The starting design is a 75-residue minibinder of three helices, set against a cupredoxin domain-containing protein from Rhodospirillales.

Target: MNGMTKHLTLAVMALILAASSAFADEIGVYNLTMSKEKFLPERIEIPAETKVSIMIDNQGDATEKLNFLVNHERVLPGGKATRLFIGPLEPGEYKFVGIYHPERSFIIIAK

Starting design: MKKFIELATKYVKKLLKIVEDRKEKGISRDEFVIRLSETLADAFAEIDKKIPDKRMADALQSALQDLVFEILPNN

Modelled complex:
Amino acid sequence: MNGMTKHLTLAVMALILAASSAFADEIGVYNLTMSKEKFLPERIEIPAETKVSIMIDNQGDATEKLNFLVNHERVLPGGKATRLFIGPLEPGEYKFVGIYHPERSFIIIAK
Amino acid sequence: MKKFIELATKYVKKLLKIVEDRKEKGISRDEFVIRLSETLADAFAEIDKKIPDKRMADALQSALQDLVFEILPNN
Repeated sequence: MNGMTKHLTLAVMALILAASSAFADEIGVYNLTMSKEKFLPERIEIPAETKVSIMIDNQGDATEKLNFLVNHERVLPGGKATRLFIGPLEPGEYKFVGIYHPERSFIIIAK
Repeated sequence: MKKFIELATKYVKKLLKIVEDRKEKGISRDEFVIRLSETLADAFAEIDKKIPDKRMADALQSALQDLVFEILPNN
């Protein structure tokens, strides 16, 4: 019972500390659309070592689930836009693939 | 700051309840991911509406997402 309250307090305090230590410049926003066939654009260049925001507009009716790291998953409901925070990333190319429709993918290029 | 702490408390509480339900009610991983994702979407919308400082809104939203991504590998 009290373990839940203790975890809640610690989690909120950690969130406050993380937010306080990370209020740098404005987070850049990049826009993607997802159709039945693909993401557009299929490649996005972002600055390395920089947290960014990606807004993904799922233009179809079907829900997708996006996974770009082990067990880092986010649901993209059909007909809705979903915001996803990415980074900071080391320089490189990072491929993001739809779990339900792996033929749809996009690449983030951090440089 | 008052709205930041209020919304953080609200949504951390909701996320932790979903973790508790996963353990106690045997919720499938797919449903677990759906509930966490829906809670994030709700949080992002309310944060955008109620926190006018964009840097503060972005910080809270990204922190809540980070919490979900810490939850997922361990459950």

The binder's first helix lies along the target's hydrophobic N-terminal helix. Its second and third helices cover a strand surface that includes the target's Glu73, Arg74, Arg83 and Phe85. There, binder Phe44, Gln61, Ser62 and Gln65 gather around Phe85, while binder Arg29, Asp30, Asp48 and Asp66 form salt bridges with target Glu73, Lys65, Arg83 and Lys51, respectively. Every structure and effect described here comes from a computer model of the complex, and none is measured.

## Step 1: Position 58

How would you characterise the binding outcome of lysine in place of the binder's Asp58?

Prediction: Impaired binding.

On the third helix, aspartate rests against target Ile27. Lysine keeps that contact and reaches Phe85, but binder Arg29 loses its hydrogen bond to target Asn71, and two packing contacts go elsewhere. A positive charge may be unwelcome so near target Arg83. Asp58 stays.

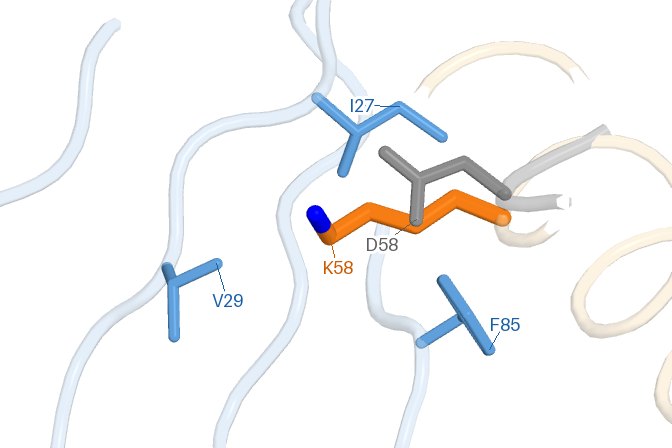
Lysine in place of Asp58 near target Ile27 and Phe85, with the old side chain gray, the new one orange and target residues blue. The close-ups each come from a single predicted structure, whose polar contacts are dashed; the text counts only contacts that most of the models share.

## Step 2: Positions 16 and 61

Does the binder lose affinity with methionine in place of Leu16 and alanine in place of Gln61?

Prediction: No, affinity is preserved.

Leu16, on the first helix, touches target Met4, His7 and Leu8; methionine keeps only Leu8. On the third helix, alanine still meets target Phe85 but cannot make glutamine's hydrogen bond to Arg83. New contacts elsewhere may offset the losses. Neither substitution is retained.

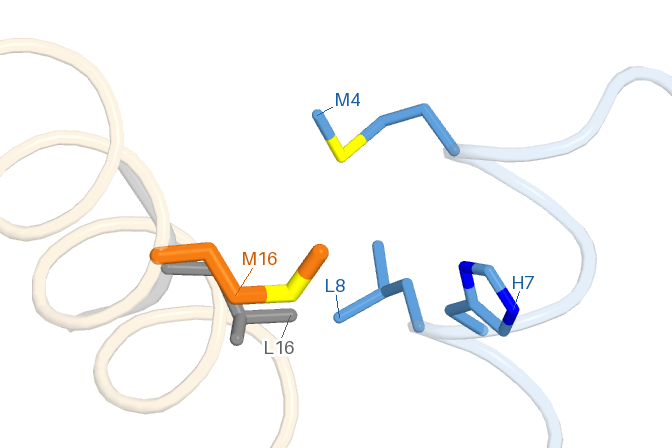
Methionine in place of Leu16, with target Met4, His7 and Leu8.

## Step 3: Positions 29 and 48

Lysine in place of Arg29 and glutamate in place of Asp48: keep or toss?

Prediction: Toss; binding worsens.

Both substitutions sit on the second helix and conserve charge. Glutamate maintains the salt bridge to target Arg83, but lysine holds neither of arginine's partners, target Asn71 and Glu73. That loss is the likelier cause, although the pair is tested together.

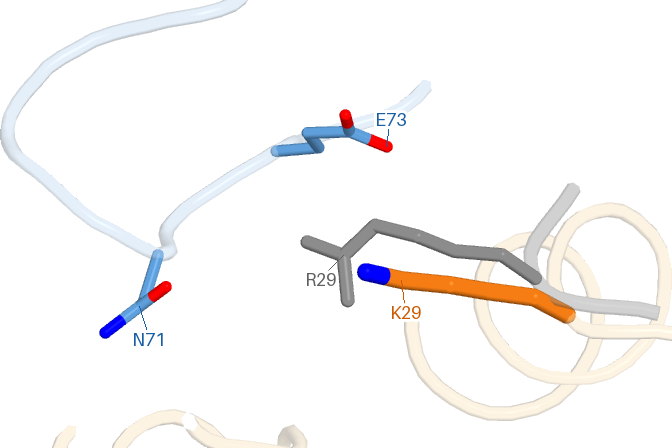
Lysine in place of Arg29, with target Asn71 and Glu73.

## Step 4: Positions 29 and 63

Could lysine in place of Arg29, with methionine in place of Ala63, cost the binder some of its grip?

Prediction: Yes, the grip loosens.

Methionine extends the third helix's contact from target Leu15 to Ala18 and Ala19, while Lys29 again finds no stable partner. Two setbacks sharing this lysine suggest that arginine's broad, hydrogen-bonding tip matters beyond its charge. The starting sequence remains the working design.

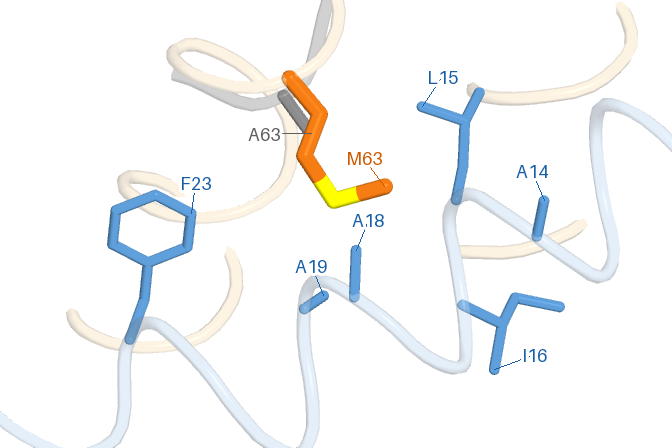
Methionine in place of Ala63, with target Leu15, Ala18 and Ala19.

## Step 5: Position 5

With alanine in place of Ile5, is binding stronger or weaker?

Prediction: Neither; about equal.

This first-helix isoleucine only grazes target Ile16, so there is probably little to lose when alanine falls short of it. Ile5 stays.

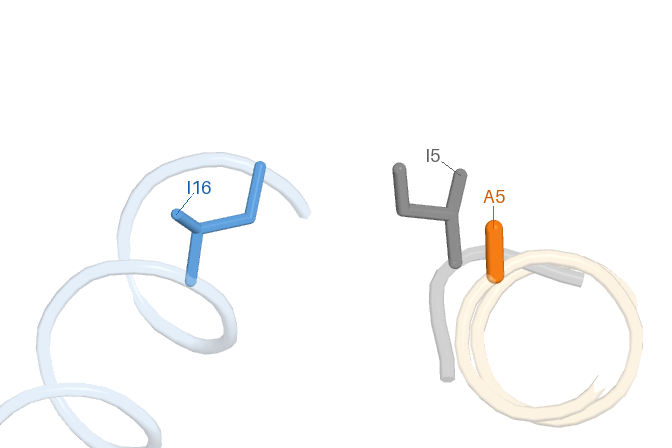
Alanine in place of Ile5, with target Ile16.

## Step 6: Position 44

What is the binding outcome of leucine in place of Phe44?

Prediction: Severely impaired binding.

From the second helix, phenylalanine lies against target Arg83 and Phe85. With leucine, the model cannot place the binder reliably, so no new contacts can be read. A flat ring can stack against both arginine and phenylalanine, which a branched aliphatic chain presumably cannot match. Phe44 stays.

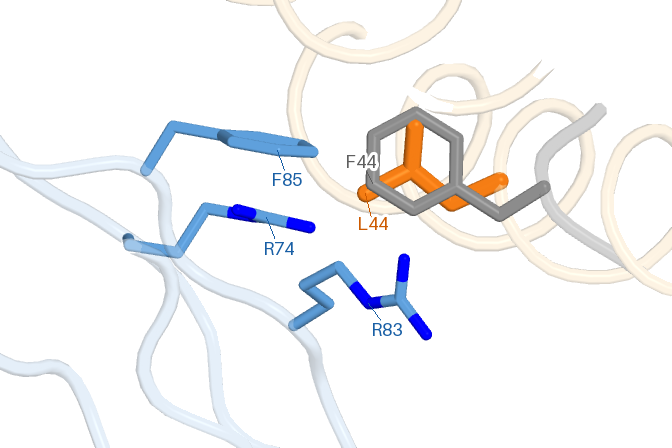
Leucine in place of Phe44, with target Arg74, Arg83 and Phe85.

## Step 7: Positions 44 and 58

Is affinity lost with histidine in place of Phe44 and asparagine in place of Asp58?

Prediction: No, affinity holds.

Histidine keeps the contact with target Phe85, though not Arg83, and asparagine shifts from target Ile27 to Phe85. Set beside leucine, this suggests that ring shape matters more than hydrophobicity at 44, though asparagine may be compensating. The working design is unchanged.

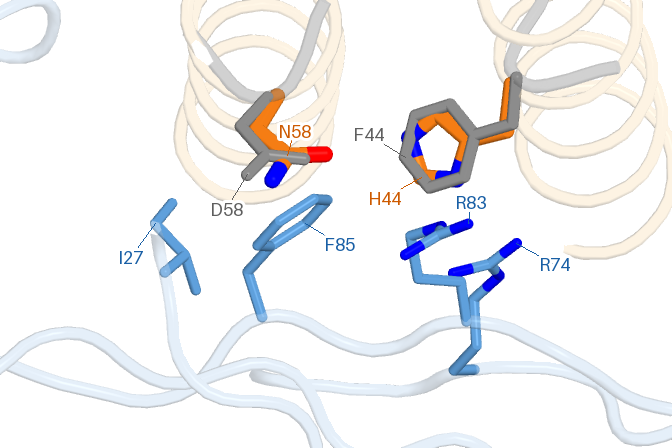
Histidine in place of Phe44 and asparagine in place of Asp58, with target Ile27, Arg83 and Phe85.

## Step 8: Position 16

Isoleucine in place of Leu16: keep or toss, binding-wise?

Prediction: Either; binding is essentially unaffected.

Isoleucine retains target Met4 and Leu8 and lets go of His7. This patch seems undemanding about the shape of a hydrophobic side chain. Leu16 stays.

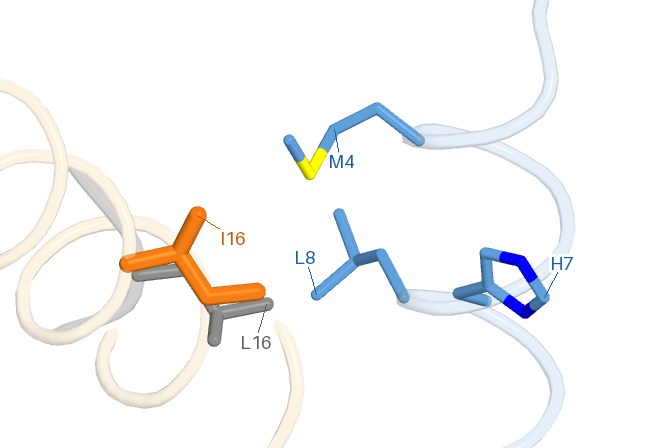
Isoleucine in place of Leu16, with target Met4, His7 and Leu8.

## Step 9: Positions 17 and 59

Could glutamate in place of Lys17 and lysine in place of Ala59 loosen the grip?

Prediction: No, the grip stays much as before.

On the first helix, glutamate settles against target Met4, which lysine only brushes. On the third, Lys59 meets target Ala19 just as alanine does. Neither new charge forms a salt bridge with the target, which may explain the indifference. Neither is retained.

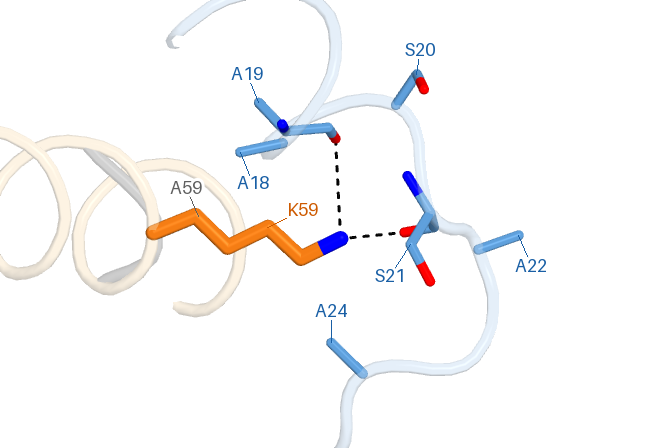
Lysine in place of Ala59, with target Ala19 and its neighbours.

## Step 10: Position 73

Which word fits binding with aspartate in place of Pro73: stronger or weaker?

Prediction: Stronger.

Near the end of the third helix, proline merely rests on target Asn71. Aspartate lies against target His72 and hydrogen-bonds to it, something proline's side chain cannot do. Elsewhere, binder Asp58 gains a salt bridge to target Arg83, binder Gln65 bonds to target Arg74, and binder Arg29 switches to the backbone of Asn71. The benefit may therefore be spread across the interface. Asp73 enters the working design.

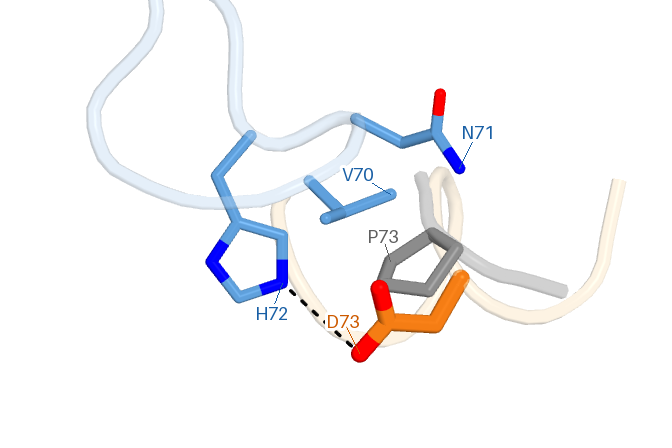
Aspartate in place of Pro73, with target Asn71 and His72.

## Step 11: Positions 16 and 61

How does binding respond to isoleucine in place of Leu16 and methionine in place of Gln61?

Prediction: Unchanged binding.

Isoleucine again drops target His7. Methionine, like alanine earlier, keeps target Phe85 and gives up the hydrogen bond to Arg83, so that bond appears dispensable. Neither substitution goes forward.

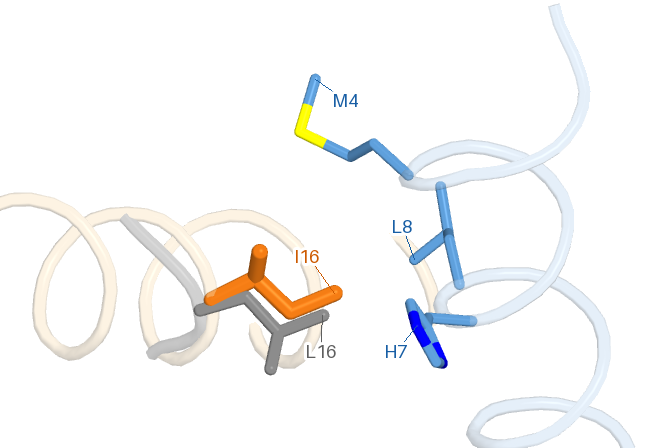
Isoleucine in place of Leu16, with target Met4, His7 and Leu8.

## Step 12: Positions 4 and 30

Does tyrosine in place of Phe4, with threonine in place of Asp30, lower affinity?

Prediction: No, affinity is about the same.

On the first helix, tyrosine keeps target Leu15 and Ala19, loses Ile16 and adds a hydrogen bond to Leu15's backbone. On the second, neutral threonine forfeits the salt bridge to target Lys65. Gain and loss may cancel, or both may be minor. The pair is set aside.

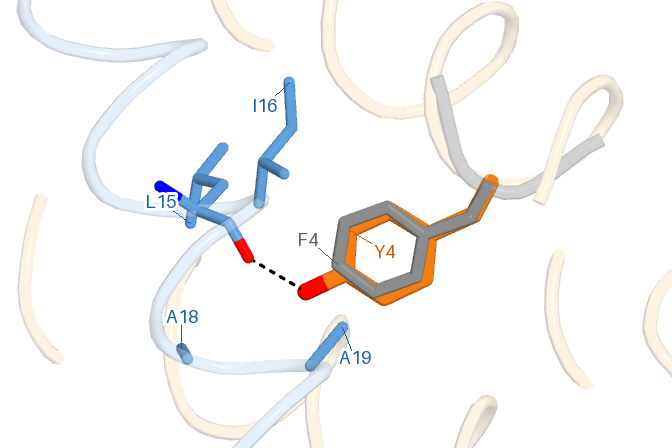
Tyrosine in place of Phe4, with target Leu15, Ile16 and Ala19.

## Step 13: Positions 34 and 69

Threonine in place of Ile34 and aspartate in place of Phe69: keep or toss?

Prediction: Keep; binding improves.

Position 34, on the second helix, hardly reaches target Val75 with either side chain. On the third helix, Phe69 touches target Phe68, His72 and Arg74, whereas aspartate touches only His72. Binder Val33 gains contact with target Lys65, and binder Leu72 with His72. A small acid may suit the neighbourhood of His72 and Arg74, but neither substitution is tested alone. Both join Asp73 in the working design.

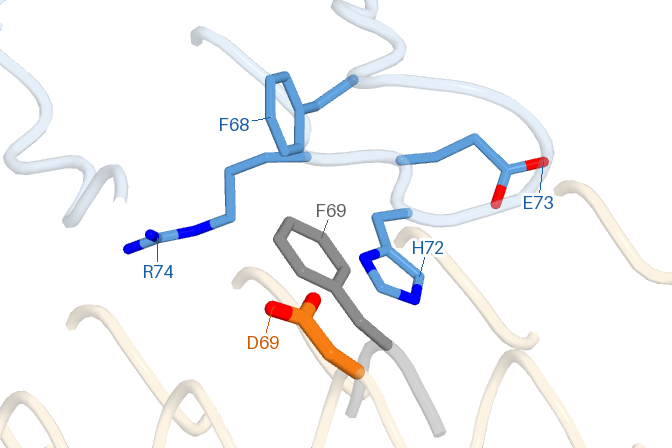
Aspartate in place of Phe69, with target Phe68, His72 and Arg74.

## Step 14: Positions 40 and 69

Could tryptophan in place of Leu40 and serine in place of Asp69 cost the binder its grip?

Prediction: Yes, the grip loosens drastically.

In the working design, second-helix Leu40 sits against target Arg74, and Asp69 against His72. The variant has no dependable modelled position on the target. Tryptophan may be too bulky, or serine may remove a useful charge; this step cannot separate the two. Both are discarded.

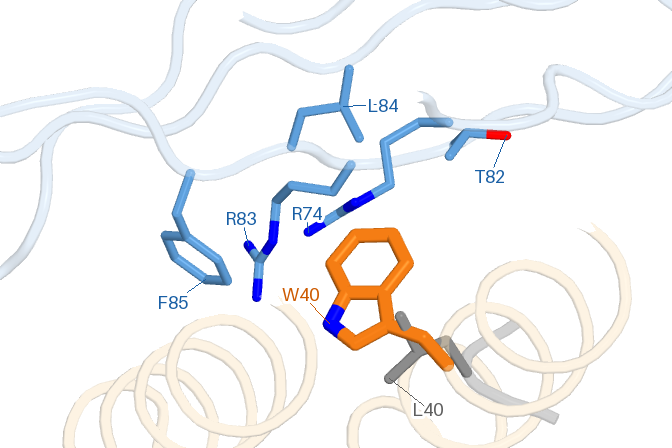
Tryptophan in place of Leu40, with target Arg74, Arg83 and Phe85.

## Step 15: Positions 16 and 72

With phenylalanine in place of Leu16 and lysine in place of Leu72, is binding stronger or weaker?

Prediction: Neither; about equal.

Leu16 by now only skims target His7, while phenylalanine covers Met4, His7, Leu8 and Ala11. Near the third helix's end, lysine keeps leucine's contact with target His72, adds Asn71 and hydrogen-bonds to the backbone of Glu73. The contacts do not explain why nothing is gained. Neither is retained.

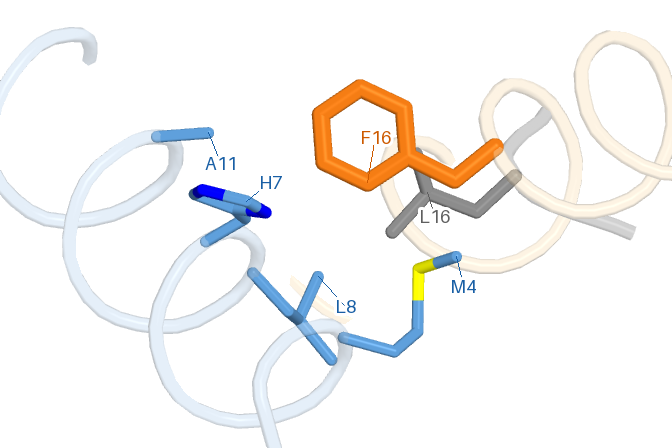
Phenylalanine in place of Leu16, with target Met4, His7, Leu8 and Ala11.

## Step 16: Position 16

How would you describe the outcome of phenylalanine in place of Leu16 on its own?

Prediction: Unchanged binding.

The ring again reaches further than leucine, meeting target His7, Leu8 and Ala11. With methionine, isoleucine and phenylalanine all tolerated, this patch probably contributes little. Leu16 stays.

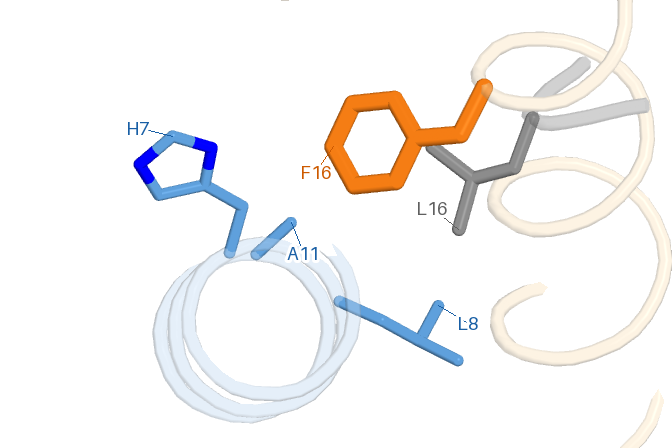
Phenylalanine in place of Leu16, with target His7, Leu8 and Ala11.

## Step 17: Positions 30 and 65

Does the binder lose affinity with glutamate in place of Asp30 and methionine in place of Gln65?

Prediction: Yes, a great deal of affinity is lost.

Glutamate fails to hold the salt bridge to target Lys65. On the third helix, methionine touches target Arg74, Leu84 and Phe85 but loses glutamine's hydrogen bond to the Phe85 backbone. Binder Ser37 also loses its bond to the backbone of target Val75, and binder Leu40 leaves Arg74. Since step 12 tolerates losing the salt bridge, suspicion falls on methionine, though it is not tested alone. Both are discarded.

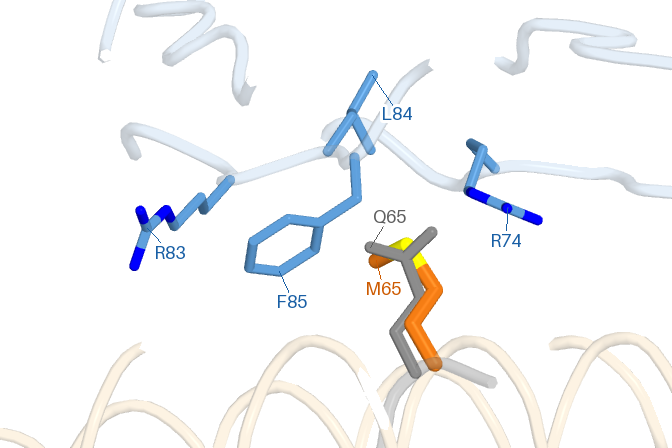
Methionine in place of Gln65, with target Arg74, Leu84 and Phe85.

## Step 18: Position 18

Valine in place of Ile18: keep or toss, binding-wise?

Prediction: Either; binding is unaffected.

Neither side chain makes lasting contact with the target from this first-helix position, so trimming one carbon plausibly goes unnoticed. Ile18 stays.

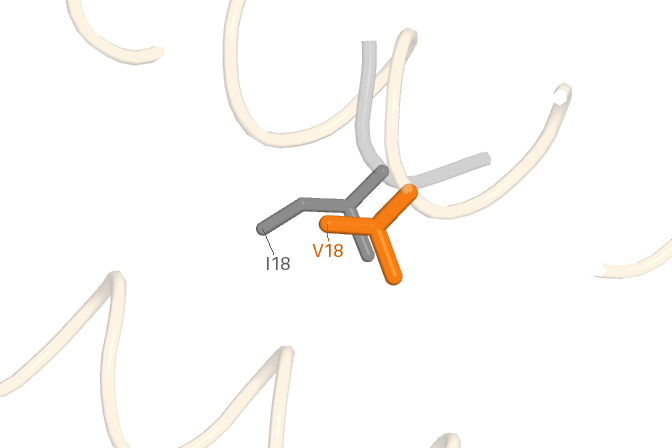
Valine in place of Ile18, with no target residue near enough to draw.

## Step 19: Position 4

Could glutamine in place of Phe4 weaken the grip?

Prediction: No, the grip stays as before.

In the working design, phenylalanine only brushes target Leu15 and Ala19, and glutamine is just as tenuous against target Ile16. Tolerance of a polar residue here again suggests a minor role for the first helix. Phe4 stays.

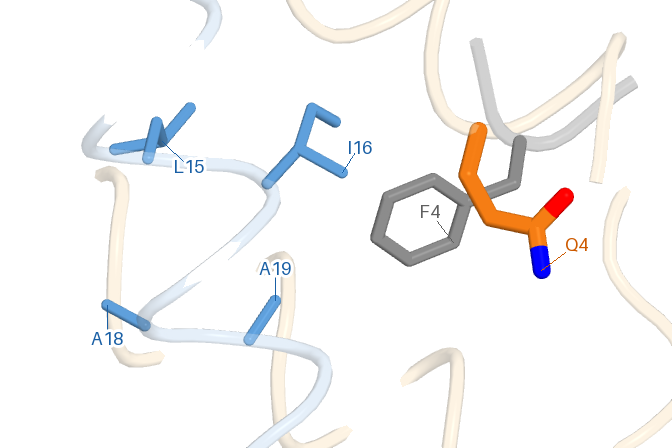
Glutamine in place of Phe4, with target Leu15, Ile16 and Ala19.

## What this target wants

The best design overall is the one from step 13, with threonine in place of Ile34, aspartate in place of Phe69 and aspartate in place of Pro73. It is predicted to bind better than the starting design, and its interface is modelled with confidence.

Final design: MKKFIELATKYVKKLLKIVEDRKEKGISRDEFVTRLSETLADAFAEIDKKIPDKRMADALQSALQDLVDEILDNN

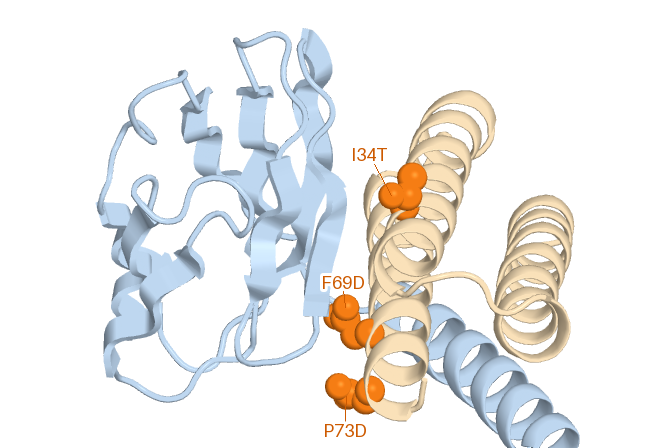
The whole final complex, with the target pale blue, the binder pale orange and the side chains that differ from the start as orange spheres.

The predictions favor an interface carried by the binder's second and third helices. At its centre, they favor a flat ring at binder position 44, against target Phe85. Around it, the final model has binder Gln65 and Ser37 hydrogen-bonding to the target's backbone, and Leu40 against target Arg74.

Toward the edges, they favor arginine at binder position 29, paired with target Glu73 and Asn71, and aspartate at 73, bonded to target His72. Aspartate at 69 is favored alongside threonine at 34. Binder Asp30, Asp58 and Asp66 face target Lys65, Arg83 and Lys51, although 30 and 58 accept neutral residues in the pairs tried. The first helix is permissive, and extra hydrophobic contact there brings no computed gain.

The predictions argue against leucine at 44 and lysine at 58. On the evidence of paired substitutions only, they also discourage lysine at 29, tryptophan at 40 with serine at 69, and methionine at 65 with glutamate at 30.